Engineer: The target is a cell shape determination protein from Spirochaetota, possibly just one domain of it: MSKKTATRTSRPITEYGAISTVLGRETSFSGILNFQRPLEISGEFQGEIESEGFLLISEGAKIRANIKAGTVIVGGEITGNVIATEKLEMLSTGKVNGNIKTSKLQIADGVIFDGNCEMIQPNKD

The starting binder is this nanobody: QVQLVESGGGLVQAEGSLRLSCLVSGDVPPINIMGWYRQAPGKQREFVARILEDIFIKYADSVRGRFTISKDNSKKTLYLQMGSLQPEDTAVYYCRLLGSGVYWGQGTQVTVSS

Predicted complex (target, then binder):
């Protein structure tokens, strides 16, 4: 599977900067983030986040947003609703206040979650 | 539980290189963030580098370009390749894993002589 020439056609070239628009721990952003490449947020963000790929909310991040992405990995704090179409993984430092919807859910010990959870049945692929 | 065992530290001359290893064992969930932190005498522990899924790799500004973090899943080992070492890199280096909990290794001493 790997391979092929997986023509990574338009990815590597621009991947560098935009997707790593990482909010440092000492900065904050507000607005709408819409990216196709993996995105990490480690600071404060308010608004909406839309992606088809991987979203990492790292430790220390404080997010007040509605989030939709393929895979969402939560090590920081989210206030808002999260739709993770492929997988939602809450690491032990994670906190979520809001509703979540995902096809695969993993919650570590120590997570603080306050909200409702709805499971989605993904296509078999 | 998860256990982390660091190795590879030692004494090295300035501008030299070292590779630290961190062997991971136990019930490690597939998605986890592994990284390296360091603590110099009299200072707070500081972030050095971390990696998730070979996708999210981050370095502290002070080591970017000189250190490379990598992971070998078949050996269950996290690496930190340290090049162009300077006396300021002298510290105890700790391996950390965030997943089902937060786990730390015992630390390995790196000393860079001028």

How does it sit?

Analyst: All structures and binding outcomes here are computed estimates, with nothing measured. Numbering is sequential along each chain, not an antibody scheme.

From CDR1, Ile31 lies against target Ile73, Lys87 and Glu89, and Ile33 against target Leu56 and Leu91. In CDR2, Leu52, Ile55 and Phe56 cover a largely hydrophobic patch around target Pro38, Phe54, Leu56 and Ile73, while Arg50 forms a salt bridge with target Glu40. In CDR3, Arg96 pairs with target Glu59, and Leu98 and Gly99 meet the target loop from Leu91 to Thr93.

Engineer: The first round puts lysine in place of Ile31 and histidine in place of Ser100. How does that stack up against the start?

Analyst: Far behind in predicted binding, with no reliable pose. Lysine brings charge where Ile31 offers a nonpolar surface to target Ile73, and may be repelled by target Lys87. Ser100 only grazes target Ser92, Ala108 and Asp109. Either substitution could be responsible.

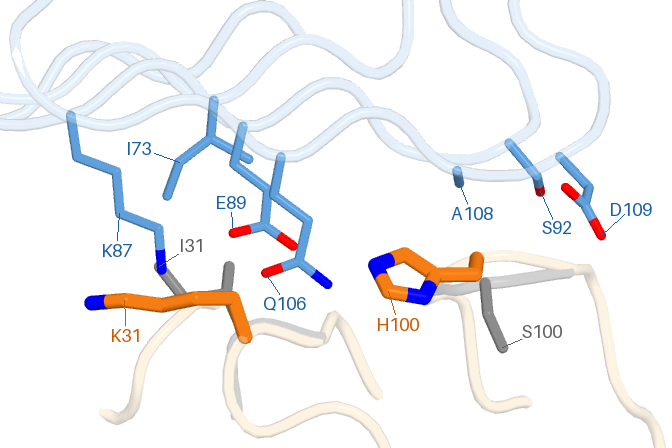
Binder Lys31 and His100 are overlaid on the earlier pose near target Ile73, Lys87 and Ser92, with old side chains gray, new ones orange and target residues blue. Only one of the repeated predictions is pictured each time, with dashes for its possible hydrogen bonds; a bond that most other predictions lack is treated as absent in the text.

Engineer: Consider phenylalanine in place of Leu98 and threonine in place of Ser100. Does that raise, lower or preserve binding?

Analyst: It lowers predicted binding sharply, leaving no dependable pose. Leu98 nestles against target Glu59, Leu91 and Thr93, where a rigid ring may fit poorly, though threonine's part can't be separated.

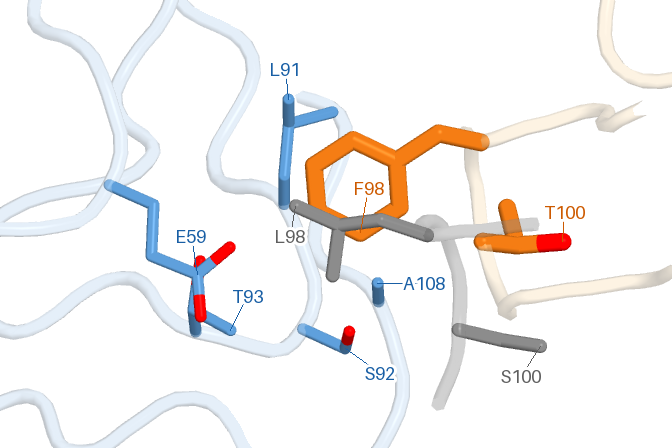
Binder Phe98 and Thr100 are shown with target Glu59, Leu91, Ser92 and Thr93.

Engineer: Is leucine in place of Phe56, with isoleucine in place of Gly101, an upgrade?

Analyst: No, it's predicted to be a major downgrade, with no settled placement. Phe56 spreads across target Pro38, Leu39, Glu40, Phe54 and Leu56, a surface leucine probably can't cover. Gly101 merely brushes target Ser92, but added bulk there could also disturb CDR3.

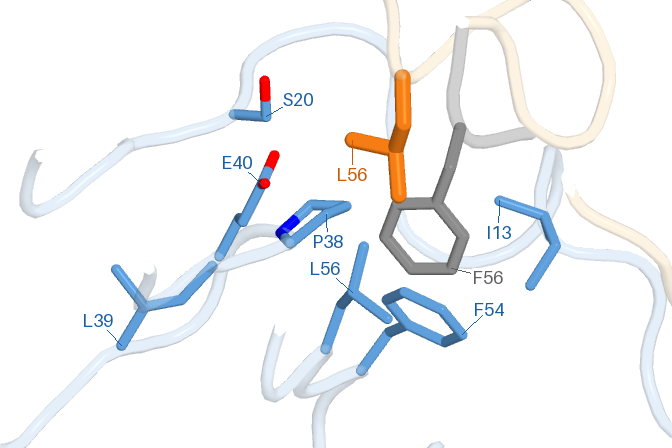
Binder Leu56 is shown with target Pro38, Glu40, Phe54 and Leu56.

Engineer: How does asparagine in place of Gly99 look?

Analyst: Very poor: predicted binding collapses and the pose becomes uncertain. Gly99 makes a backbone-to-backbone hydrogen bond with target Ser92. That close approach may need glycine's flexibility or its lack of a side chain.

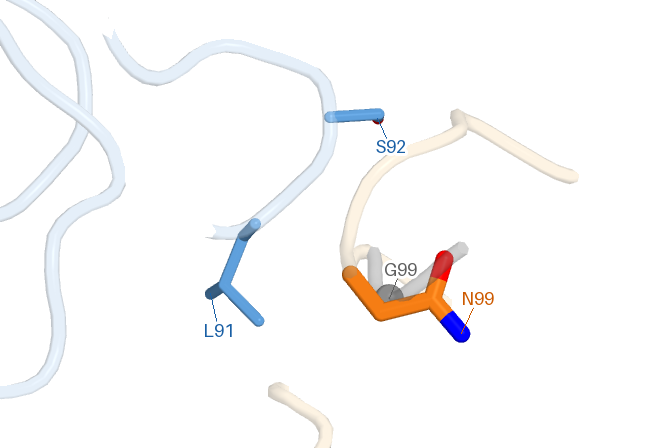
Binder Asn99 is overlaid on the earlier pose beside target Leu91 and Ser92.

Engineer: Is leucine in place of Met34 likely to gain or lose affinity?

Analyst: Likely neither; predicted affinity holds. This CDR1 position has no persistent target contact with either hydrophobic side chain. The working design, meaning the best so far, is still the start.

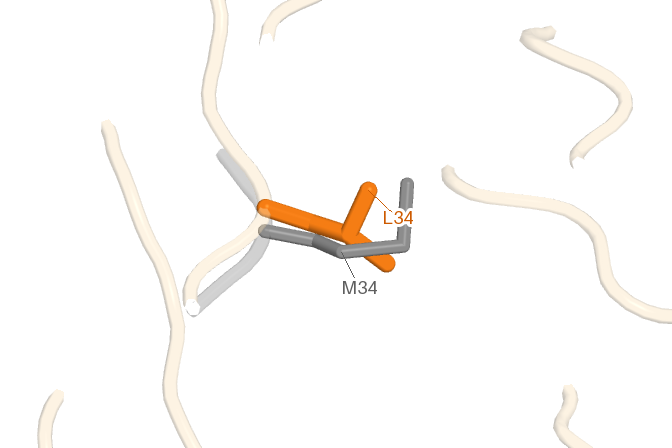
Binder Leu34 is shown with no target residue near enough to draw.

Engineer: Choose a label for leucine in place of Phe56 with phenylalanine in place of Leu98: beneficial, detrimental or neutral.

Analyst: Strongly detrimental, by prediction, with no trustworthy pose. This shrinks the side chain over target Phe54 and enlarges the one against target Leu91. Both substitutions appear in earlier losing pairs, which casts suspicion on each without isolating either.

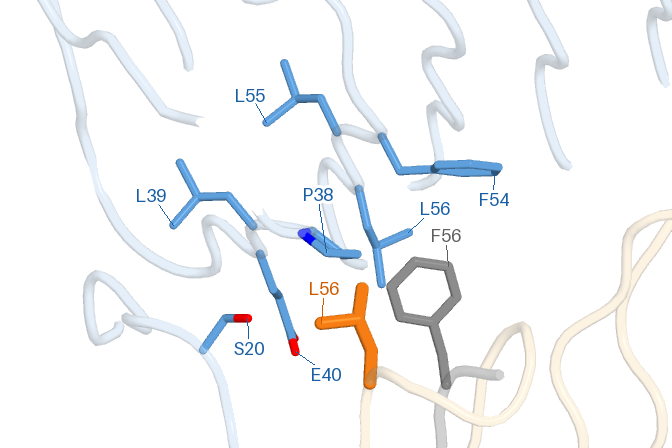
Binder Leu56 is shown among target Pro38, Leu39, Glu40, Phe54 and Leu56.

Engineer: How does histidine in place of Arg50, with arginine in place of Lys58, compare with the working design?

Analyst: Far ahead in predicted binding, and it becomes the working design. His50 hydrogen-bonds to target Glu40, replacing Arg50's salt bridge. Where Lys58 only skims target Ser42, Arg58 rests against target Val22, Glu40 and Ser42 and takes over that salt bridge, despite the like charge of target Arg25 nearby.

Binder Ile55 also gains a backbone hydrogen bond to target Ser20, while Leu98 loses contact with target Glu59. Engaging Glu40 from both positions plausibly explains the gain, but the credit belongs to the pair.

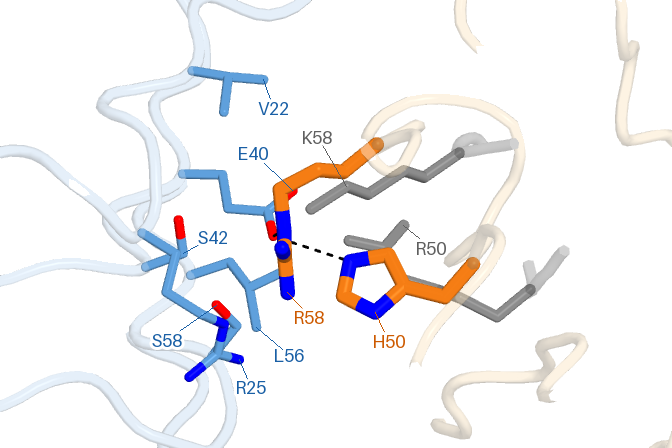
Binder His50 and Arg58 are shown with target Val22, Arg25, Glu40 and Ser42.

Engineer: What do histidine in place of Ile31 and lysine in place of Phe56 do to binding?

Analyst: They lower it steeply in the prediction, and no clear pose emerges. Ile31 leans on target Ile73 and Glu89, and Phe56 on the patch around target Phe54 and Leu56. Both replacements are more polar, and partly burying lysine's charge is probably costly.

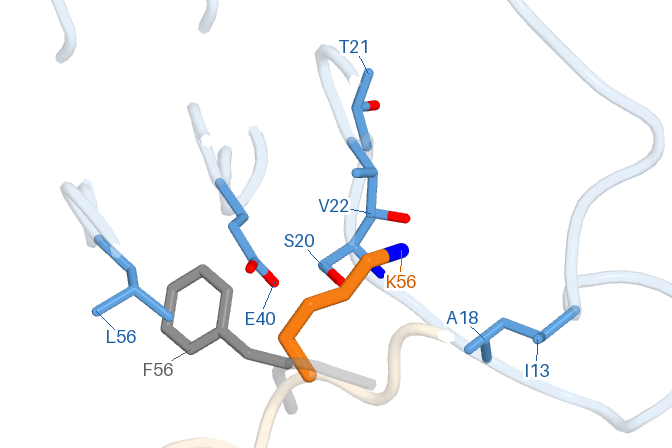
Binder Lys56 is overlaid on the earlier pose near target Ser20, Val22, Glu40 and Leu56.

Engineer: Is valine in place of Ile57 an upgrade?

Analyst: No, it's a predicted sideways move, so Ile57 stays. It makes glancing contact with target Ser20, Val22 and Glu40, and valine does likewise with target Ile19 and Glu40. The extra carbon seems to matter little.

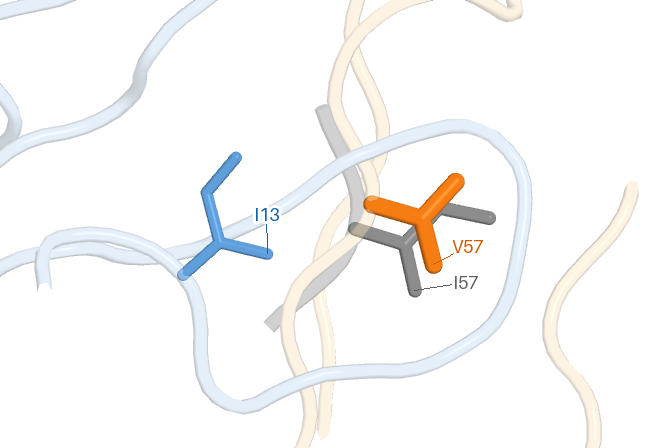
Binder Val57 is shown with target Ile13.

Engineer: How does valine in place of His50 look?

Analyst: Poor; modelled binding deteriorates greatly, without a credible pose. Valine can't hydrogen-bond to target Glu40. Arginine and histidine both engage that carboxylate, so this position appears to need a polar partner for it.

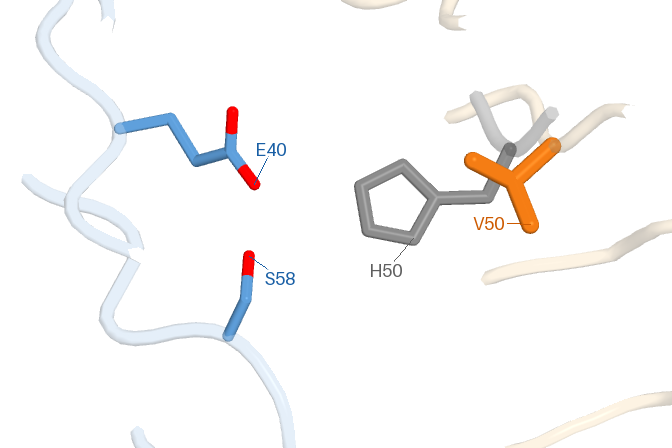
Binder Val50 is shown with target Glu40 and Ser58.

Engineer: Assess isoleucine in place of Leu52 with phenylalanine in place of Ile55. Gain or loss?

Analyst: A large expected loss of affinity, with the placement unresolved. Leu52 touches target Ile73, while Ile55 fits against target Ile19, Pro38 and Phe54 and holds the backbone bond to target Ser20. Both replacements remain hydrophobic, so shape is the likely problem, at one position or both.

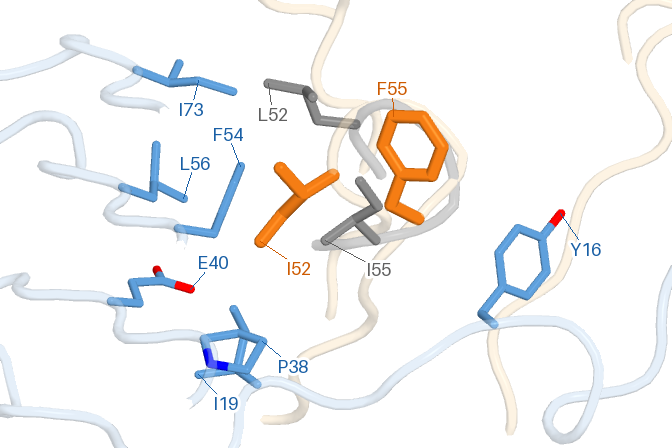
Binder Ile52 and Phe55 are shown with target Ile19, Pro38, Phe54 and Ile73.

Engineer: Which label fits glutamine in place of Arg58?

Analyst: Detrimental: predicted binding falls, though the pose survives. Glutamine still touches target Val22 and hydrogen-bonds to target Glu40 and Ser42, and binder Phe47 gains contact with target Arg25. The salt bridge is gone, however, suggesting that it is worth more than these neutral bonds and the relief from Arg25's charge.

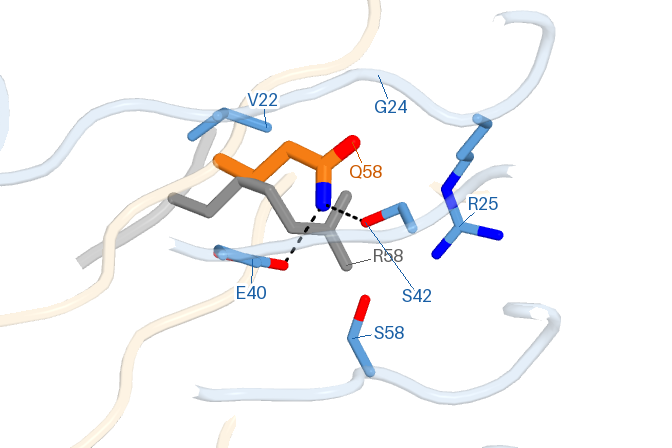
Binder Gln58 is shown with target Val22, Arg25, Glu40 and Ser42.

Engineer: Where does alanine in place of Asn32, with asparagine in place of Ser100, stand against the working design?

Analyst: Ahead of it in predicted binding, so both carry forward. The contacts don't explain why. Position 32 in CDR1 has no lasting target contact before or after, and Asn100, like serine, only grazes target Ser92, Ala108 and Asp109.

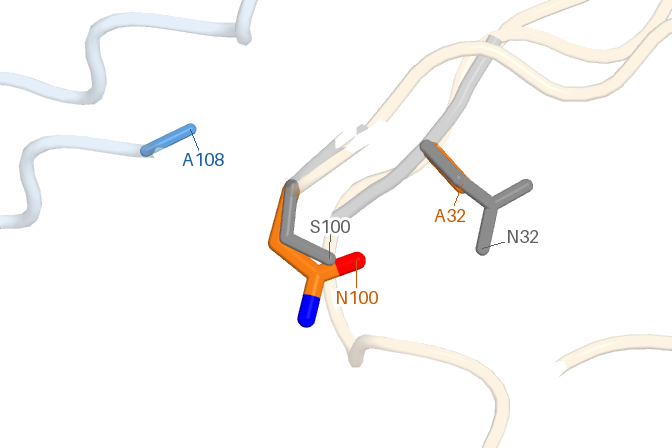
Binder Ala32 and Asn100 are shown with target Ala108.

Engineer: Consider histidine in place of Phe56 and valine in place of Leu98. Is binding raised, lowered or preserved?

Analyst: Greatly lowered in the model, and the binder shifts. His56 hydrogen-bonds to target Glu40 and touches target Ile19 and Leu56, but gives up phenylalanine's contacts with target Ser20, Pro38, Leu39 and Phe54. Val98 keeps target Thr93 and loses Leu91.

Binder Ile31 and Leu52 now reach target Ile13, but Ile33 leaves target Leu56, and the hydrogen bonds from binder His50 and Ile55 disappear. The new contacts apparently can't repay those losses.

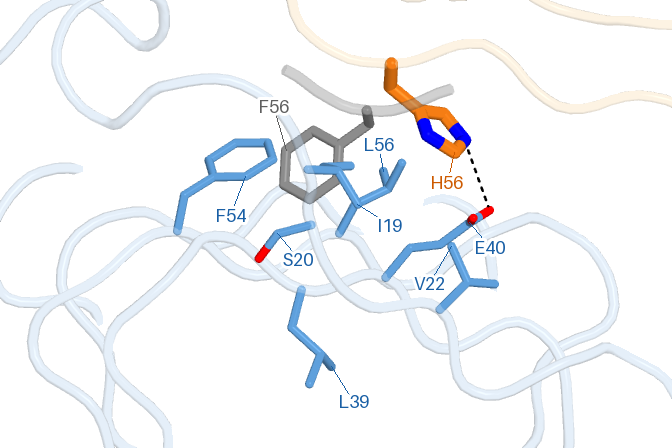
Binder His56 is shown with target Ile19, Glu40, Phe54 and Leu56.

Engineer: Is leucine in place of Glu53 an upgrade?

Analyst: Yes, it's a predicted upgrade, and it joins the working design. Glu53, in CDR2, has no consistent target contact, while leucine lightly touches target Ile73. Replacing a charge beside the hydrophobic patch may help, though so faint a contact is only a partial explanation.

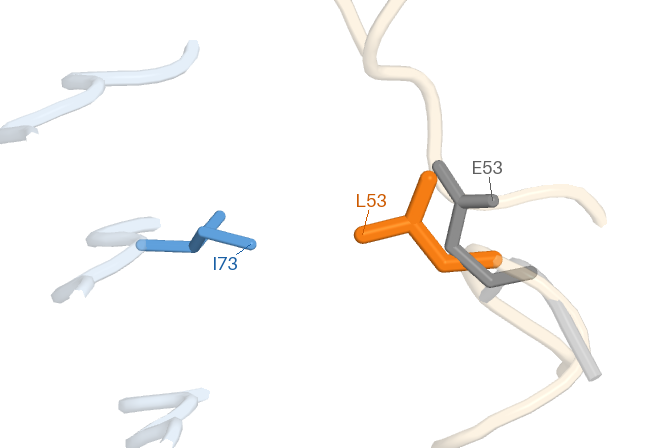
Binder Leu53 is shown with target Ile73.

Engineer: How does glutamine in place of Arg58 look with arginine in place of Gly99?

Analyst: Very poor; predicted binding drops heavily and no convincing pose remains. Glutamine can't form the salt bridge to target Glu40, and arginine adds bulk where the backbone meets target Ser92. Since Gln58 alone keeps a pose in an earlier round, Arg99 probably adds damage, consistent with the Asn99 result.

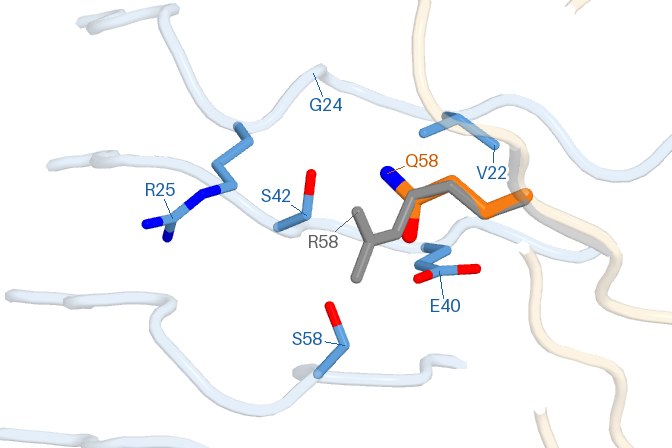
Binder Gln58 is overlaid on the earlier pose near target Val22, Arg25, Glu40 and Ser42.

Engineer: Which design is best overall?

Analyst: The one carrying Ala32, His50, Leu53, Arg58 and Asn100. Its interface is modelled with confidence, and its predicted binding is far better than the start's. Its sequence is: QVQLVESGGGLVQAEGSLRLSCLVSGDVPPIAIMGWYRQAPGKQREFVAHILLDIFIRYADSVRGRFTISKDNSKKTLYLQMGSLQPEDTAVYYCRLLGNGVYWGQGTQVTVSS

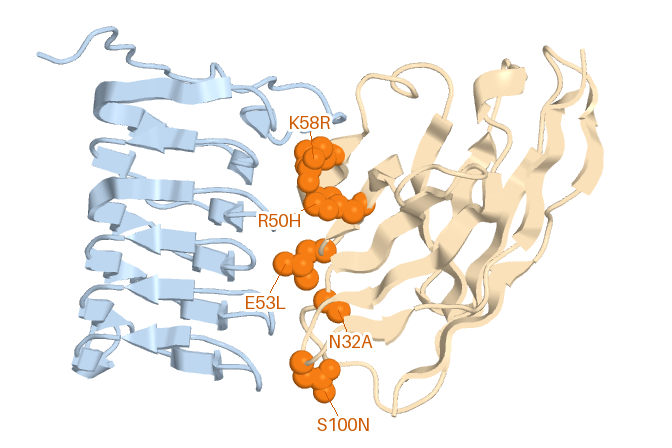
The whole final complex shows the target in pale blue, the binder in pale orange and side chains that differ from the start as orange spheres.

Engineer: So what does this target want from a binder?

Analyst: The predictions favor polar partners for target Glu40: a hydrogen bond from binder His50 and a salt bridge from Arg58. Next to them, they favor hydrophobic cover for target Pro38, Phe54, Leu56 and Ile73, supplied by the ring of binder Phe56 and the branched side chains of Ile31, Ile33, Leu52 and Ile55, with Leu53 at the rim.

In CDR3, the favored design keeps Leu98 against target Leu91 and Thr93, Gly99 for the backbone bond to target Ser92, and Arg96 opposite target Glu59, though Arg96 is never varied. Ala32 and Asn100 help as a pair for unclear reasons, and positions 34 and 57 tolerate the conservative swaps tried.

The predictions argue most directly against valine at binder position 50, losing the positive charge at 58 and adding a side chain at 99. They also discourage polar residues at 31 and 56 and reshaping 52, 55, 56 or 98, although that evidence comes only from paired substitutions.